The target was UDP-N-acetylglucosamine acyltransferase from Pseudomonadota.

Target sequence: MVVFQDDATKKVNLSVKILKLDVPSAGVSFTTNTTARYEILDRKTGDLIFSQDVASSGTTPADFAFLGMARMRESINRAVQNNITQFLQALETVDVQKPMFPAKVGVVK

Starting minibinder sequence: QEFFFFEEEEFEEEFEIEFLVALVKELNERLGSGWDIEIEVVGTSRGSLRRYRFTLKEAQALSKDPAAFRKFLEELLQ

Folding the sequences together gives this model.
Amino acid sequence: MVVFQDDATKKVNLSVKILKLDVPSAGVSFTTNTTARYEILDRKTGDLIFSQDVASSGTTPADFAFLGMARMRESINRAVQNNITQFLQALETVDVQKPMFPAKVGVVK
Amino acid sequence: QEFFFFEEEEFEEEFEIEFLVALVKELNERLGSGWDIEIEVVGTSRGSLRRYRFTLKEAQALSKDPAAFRKFLEELLQ
Repeated sequence: MVVFQDDATKKVNLSVKILKLDVPSAGVSFTTNTTARYEILDRKTGDLIFSQDVASSGTTPADFAFLGMARMRESINRAVQNNITQFLQALETVDVQKPMFPAKVGVVK
Repeated sequence: QEFFFFEEEEFEEEFEIEFLVALVKELNERLGSGWDIEIEVVGTSRGSLRRYRFTLKEAQALSKDPAAFRKFLEELLQ
């Protein structure tokens, strides 16, 4: 999936706002929850190309590692990776050369 | 049960930096080099907003050295 191109490349701004970070302070298995807002704007026009809030979690089971700090840190890593993966999956469905609004206004059945 | 003690402000900045390192890595791997993307990440902290602004090209040059990239991001906050 090509969202961005390097020939006559459309310039964009990617904005990420970290809206929530909920990290456990205690436990045997750990789950971290995070929510980030991703927006992509055309740099020249300011047109909104992509906008989505992505919520993710990362869970580390009790038997992942002996030390609780290691389990907690892994839960954070999993939440971050899941968040970015969901963002990029959603981004793969977007054609950055095409407006977010549908072109159906000009289509005649 | 295990209990952990964290410095909240330091932890939030650390999380933001790790998020950015992972984001740049995934963008570089999925989208390749030569893209002109300006990235802005806004983190929350008590009493201030942290704003990281850089281009993917700048980050790509530093991405092979995580310590250098971390230092670059920390300097943006100043």

All structures and binding effects described here were predicted by computation, and none was measured in a laboratory.

## Design 1: D36S

Binder D36, on the first strand, paired its backbone with target V12, lay against K11, and held R43 through a salt bridge and a backbone hydrogen bond. The D36S variant was predicted to bind less tightly than the parent sequence and was set aside. Serine kept only the V12 pairing, suggesting that the acidic side chain had helped anchor the strand beside the target's positive charge.

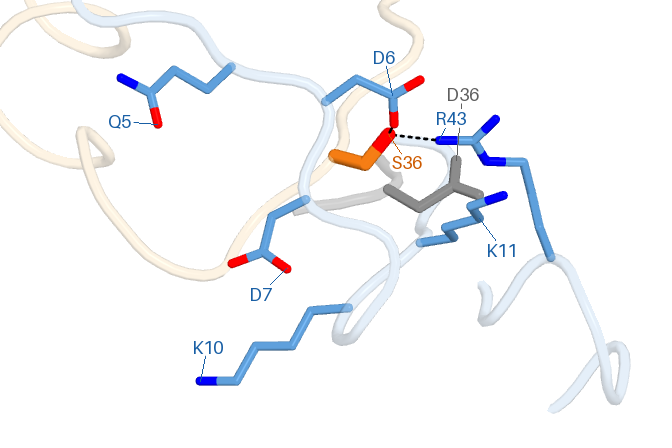
D36S near target K10, K11 and R43, with the old side chain gray, the new one orange and target residues blue. In every panel, a dashed line is a polar contact in that particular model; the discussion ignores those that don't recur across predictions.

## Design 2: S33K and I39Y

Binder loop residue S33 grazed target D6, and strand residue I39 grazed target L14. After S33K and I39Y, the predicted affinity was lower, so neither was kept. Tyrosine packed against target L14, but lysine found no lasting partner. The binder shifted and lost hydrogen bonds and a salt bridge near its N-terminus, which either replacement could have caused.

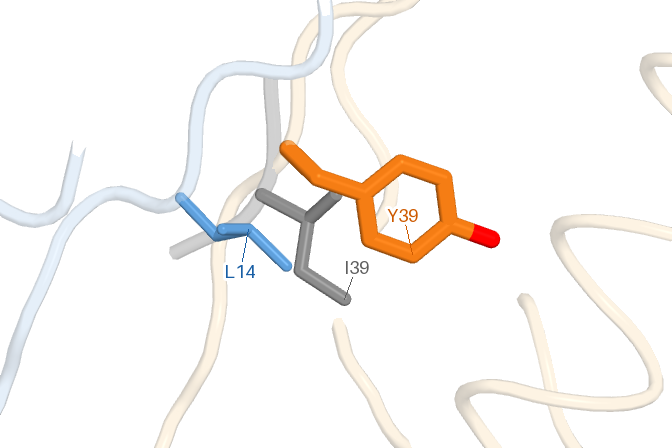
I39Y beside target L14.

## Design 3: L23R

Binder L23, on the first helix, rested against target I84 and F87. L23R greatly weakened predicted binding and was discarded. The variant could not be placed reliably on the target, probably because a charged group is costly to bury among nonpolar side chains.

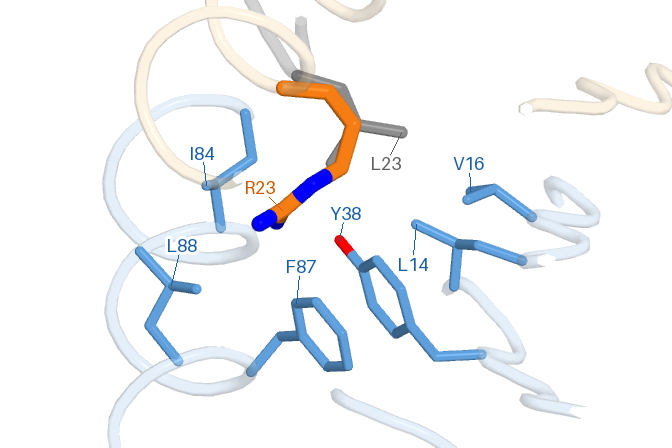
L23R with target L14, V16, Y38, I84, F87 and L88.

## Design 4: F3S and L23R

Binder F3, in the N-terminal loop, touched target A26, while binder L23 contacted target I84 and F87. Per the model, F3S with L23R probably lowered affinity sharply, and the parent sequence stood. Again no dependable binding position emerged. L23R had done this alone, so little could be learned about F3S.

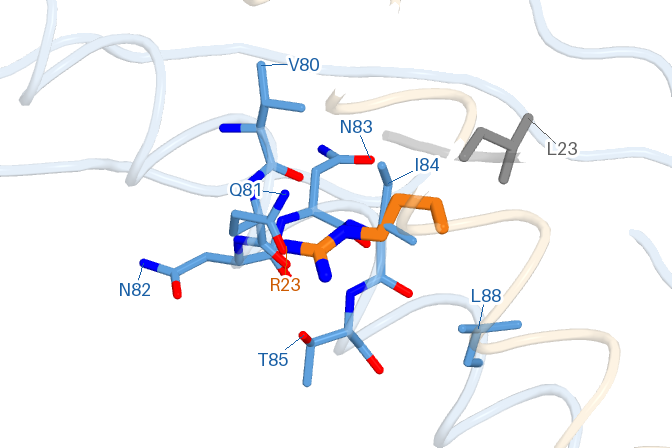
L23R, with the variant overlaid on the earlier design's pose, near target V80, I84 and L88.

## Design 5: E18V

Binder E18, on the first helix, made only glancing contact with target N77. Predicted binding strength for E18V seemed higher, and this design became the parent sequence. Valine settled against I76, N77 and V80 on the target's helix, a largely nonpolar patch that likely suited it better than a carboxylate. Binder E26 also gained a hydrogen bond to target Q81, although the N-terminal loop lost some of its own.

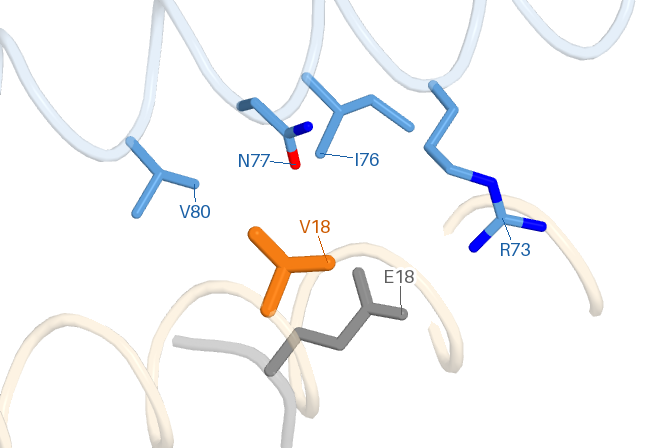
E18V with target R73, I76, N77 and V80.

## Design 6: E26A and E40R

Binder E26, on the helix, hydrogen-bonded to target Q81 and leaned on I84. Binder E40, on the strand, paired its backbone with target L14 and V16. The E26A/E40R variant was predicted to bind far less tightly than the parent sequence and was dropped. Alanine lost the Q81 bond and most of the packing, whereas arginine preserved the strand pairing. The lost contacts, the charge reversal or both may have been responsible.

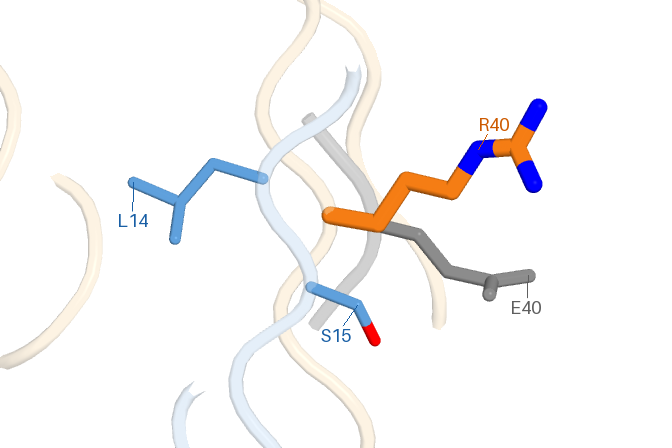
E40R beside target L14 and S15.

## Design 7: F19D

Binder F19 reached from the helix to target V16, Y38, V80 and I84, bridging the target's sheet and helix. After F19D, the computed affinity was much lower, and the parent sequence was retained. No reliable complex was obtained. A short, charged aspartate presumably could neither fill this hydrophobic groove nor stay hydrated in it.

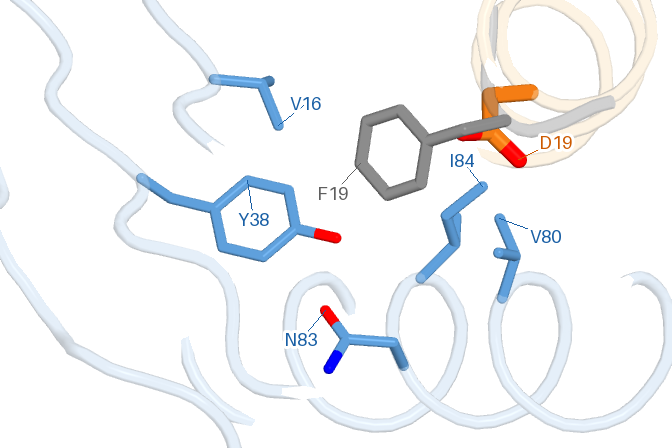
F19D with target V16, Y38, V80, N83 and I84.

## Design 8: F15E and V41G

Binder F15, on the helix, nestled among target I18, L21, T34, I76 and V80, and binder V41, on the strand, covered target V16. F15E with V41G weakened modelled binding and was not kept. Glutamate retained only target L21, and glycine scarcely reached V16. Both replacements removed nonpolar surface, so either could have contributed.

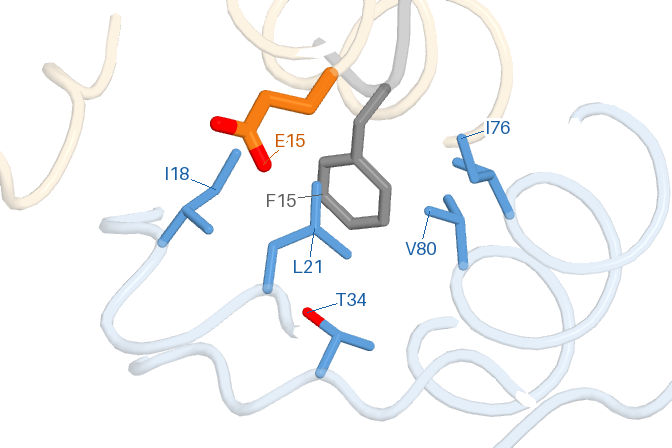
F15E with target I18, L21, T34, I76 and V80.

## Design 9: E12Y and T44E

Binder E12, on the helix, brushed target L21, and binder T44, on the strand, brushed target I18. Per the model, E12Y with T44E probably boosted affinity, and both entered the parent sequence. Tyrosine packed against target L21, while the new glutamate had no consistent contact. An aromatic ring covering leucine was a plausible explanation, but neither replacement was tested alone.

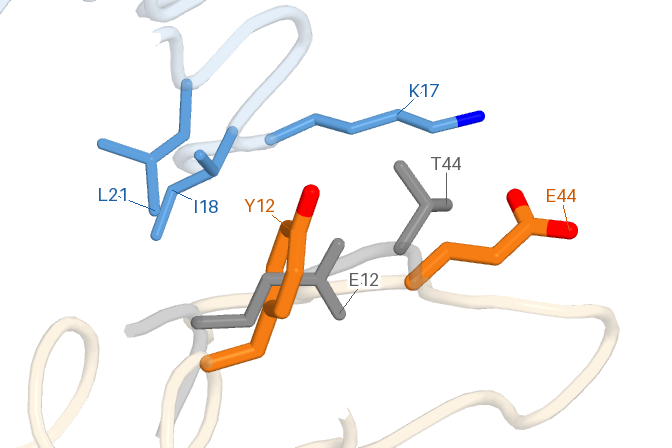
E12Y and T44E near target K17, I18 and L21.

## Design 10: A22E and E40P

Binder A22, on the helix, lightly touched target V80, Q81 and I84, while binder E40 paired with target L14 and V16. Predicted binding strength for A22E/E40P seemed far below that of the parent sequence, which stayed in place. The new glutamate contacted target V80 and hydrogen-bonded to Q81, as binder E26 lost its own Q81 bond. Proline touched target N13 but lost the strand pairing. Its lack of a backbone NH was a likely cause, though A22E could have contributed.

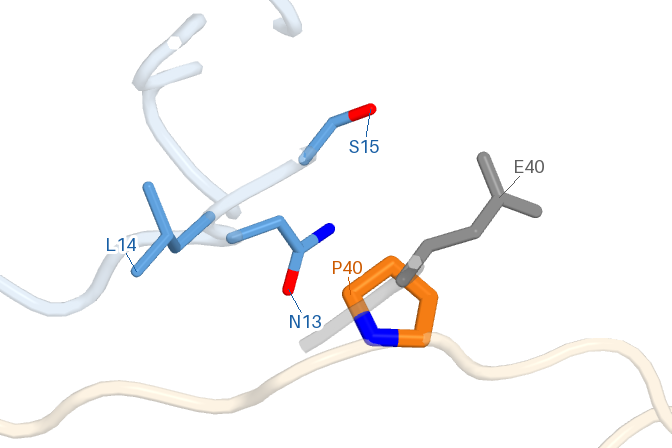
E40P with target N13, L14 and S15.

## Design 11: I39V and E40R

On the binder's strand, I39 skimmed target L14, and E40 made backbone hydrogen bonds to target L14 and V16. The I39V/E40R variant was expected to bind much less tightly and was set aside. Valine still skimmed L14, and arginine kept the pairing and added a hydrogen bond to target S15. Binder E26 lost its bond to target Q81, but the contacts hardly explained so large a drop. Both designs containing E40R had fared badly, which cast suspicion on it without isolating it.

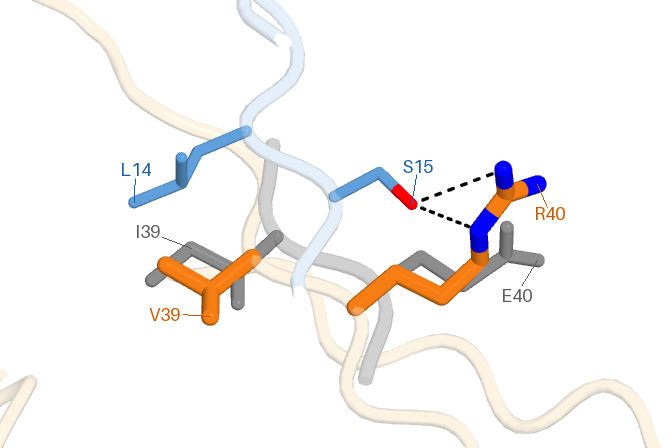
E40R and I39V beside target L14 and S15.

## Design 12: I39W

Binder I39 had only marginal contact with target L14. After I39W, the predicted affinity was far lower, and isoleucine was kept. Tryptophan did pack against L14, but binder L27 and R30 lost target F101, and binder F4 lost target M72. The bulky ring may have disturbed the surrounding fit. As with tyrosine earlier, more contact here had not brought a better design.

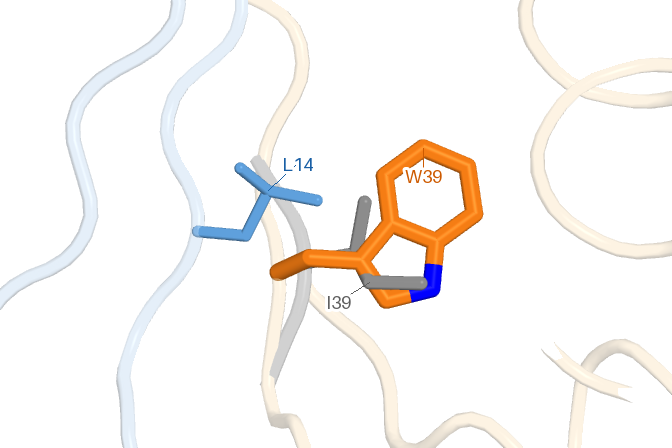
I39W beside target L14.

## Design 13: E16Q and F19G

On the binder's helix, E16 grazed target I18, and F19 sat among target V16, Y38, V80 and I84. E16Q with F19G severely weakened computed binding and was discarded. Glutamine reached target L21, but glycine left only a faint contact with V80. An emptied groove and a less stable helix were likely reasons, consistent with F19D, although the effect of E16Q could not be separated.

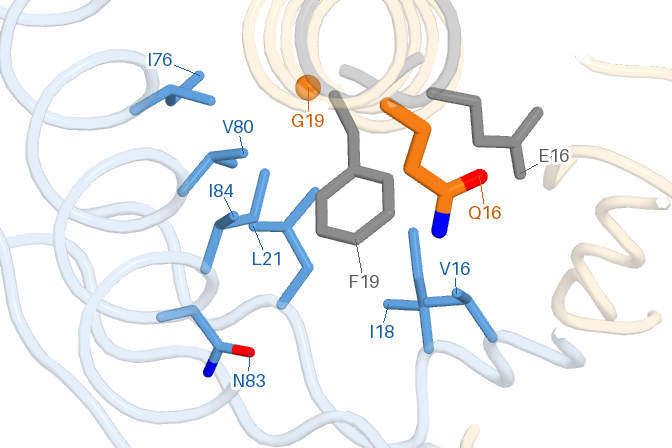
F19G and E16Q with target V16, I18, L21, V80 and I84.

## Design 14: G34N

Binder G34, in the loop before the strand, just reached target K10. Per the model, G34N probably did not alter affinity appreciably, so the parent sequence was unchanged. Asparagine made a backbone hydrogen bond with target K10, while binder L27, R30 and L31 lost target F101. The gain and losses may have offset each other.

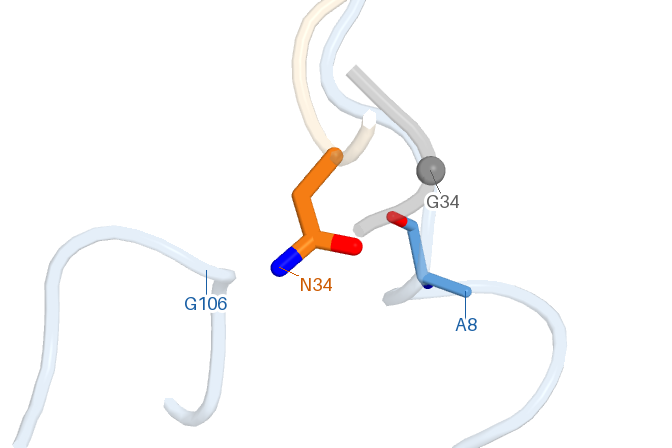
G34N near target A8 and G106.

## Design 15: R30N

Binder R30, near the helix's end, lay against target L88 and F101. Predicted binding strength for R30N seemed level with the parent sequence, and it was not adopted. Asparagine kept L88 and lost F101, while salt bridges to target R43 and R73 appeared elsewhere. Neither the length nor the charge of arginine appeared essential here.

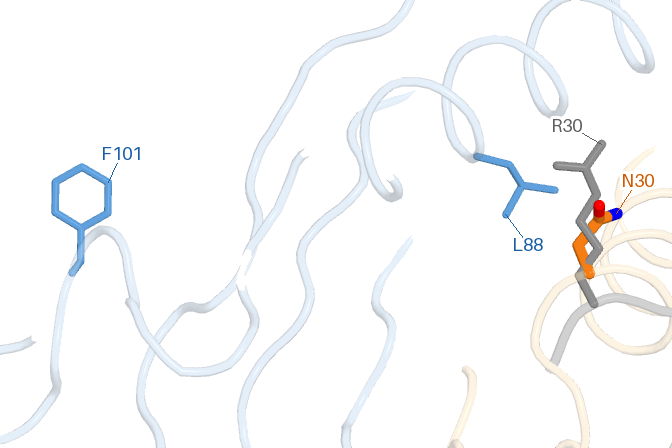
R30N with target L88 and F101.

## Design 16: D36L

Binder D36 now paired with target K10 and V12, touched K11, and retained its salt bridge and backbone hydrogen bond to R43. The D36L variant was predicted to bind far less tightly and was dropped. Leucine kept only K11, and the binder shifted on the target. Together with D36S, this suggested that the position needed a charge complementary to target R43.

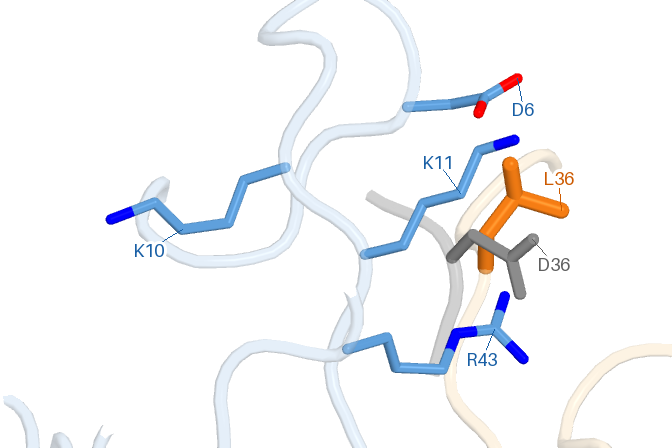
D36L with target D6, K10, K11 and R43.

## Design 17: E26D

Binder E26 hydrogen-bonded to target Q81 and rested on I84. After E26D, the modelled affinity was about the same, and glutamate stayed. Aspartate preserved both interactions, so the shorter acid apparently still had enough reach.

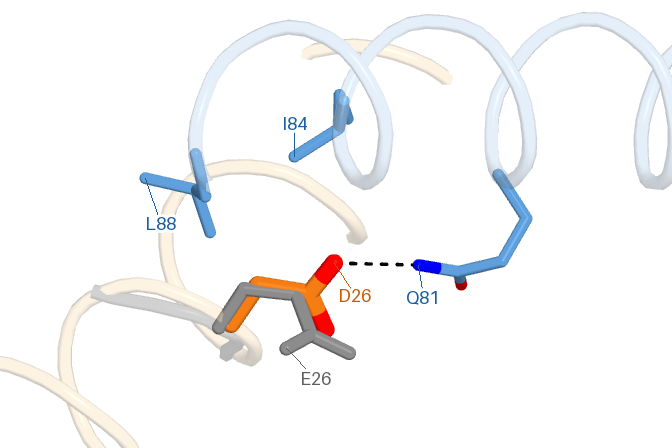
E26D with target Q81, I84 and L88.

## Design 18: F15L

Binder F15 contacted target I18, L21, T34, I76 and V80. F15L greatly weakened predicted binding and was not kept. Leucine held I18 and L21 but lost T34 and the target's helix residues I76 and V80. Its shape may have been a poor match for spanning the groove, despite its nonpolar character.

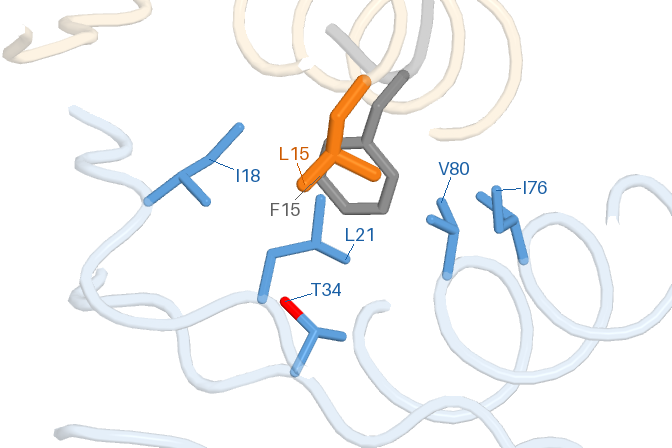
F15L with target I18, L21, T34, I76 and V80.

## Design 19: F15I and E38N

Binder F15 again started among target I18, L21, T34, I76 and V80, while binder E38, on the strand, paired its backbone with target V12 and L14. Per the model, F15I with E38N probably boosted affinity, and both were carried forward. Asparagine preserved the pairing, and binder F19 gained target A36. Isoleucine touched only target L21 and I76, so it kept a hold on the helix that leucine and glutamate had lost. That might have mattered, but it did not explain the gain over phenylalanine, and E38N could equally have been responsible.

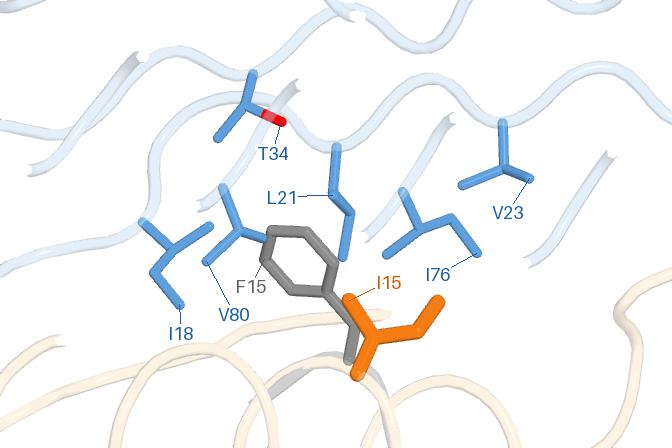
F15I with target I18, L21, V23, T34, I76 and V80.

## The final design and what the target favored

Design 19 was the best overall, carrying E12Y, F15I, E18V, E38N and T44E. It was predicted to bind far better than the starting sequence, with a confidently modelled interface.

Final sequence: QEFFFFEEEEFYEEIEIVFLVALVKELNERLGSGWDINIEVVGESRGSLRRYRFTLKEAQALSKDPAAFRKFLEELLQ

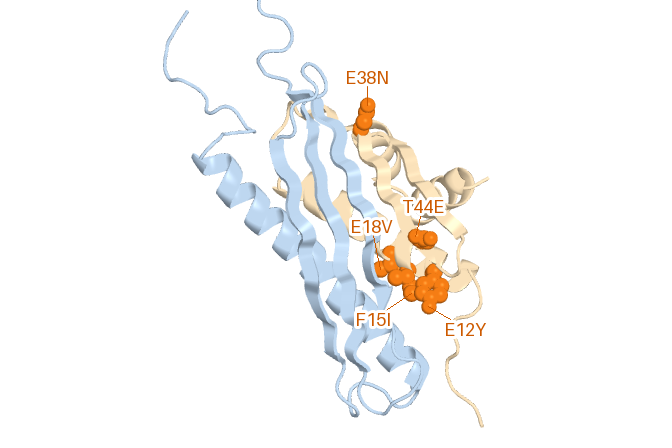
The final complex, with the target pale blue, the binder pale orange and side chains that differ from the start as orange spheres.

The predictions favored a binder that laid a nonpolar helix face between the target's sheet and helix. A large hydrophobic residue at binder position 19 filled the groove around target V16, Y38, V80 and I84, and leucine at 23 covered target I84. Valine at 18 was preferred to glutamate. Binder position 15 appeared sensitive to shape, with phenylalanine or isoleucine serving better than leucine. Tyrosine at 12 covered target L21, although it and the isoleucine were each tested only alongside another replacement. Binder F4, F6 and F11 added aromatic contacts around target V23, F30, M69 and M72, but were never varied.

The predictions also favored a binder strand paired through positions 36, 38, 40 and 42 with the target's backbone from K10 to I18, with aspartate at 36 facing target R43. Either acid served at binder position 26 beside target Q81, and positions 30 and 34 tolerated asparagine.

The clearest things to avoid were charge at binder positions 19 and 23, loss of the acid at 36, leucine at 15 and tryptophan at 39. Glycine at 19 and proline or arginine at 40 were also disfavored, though only on the evidence of paired replacements.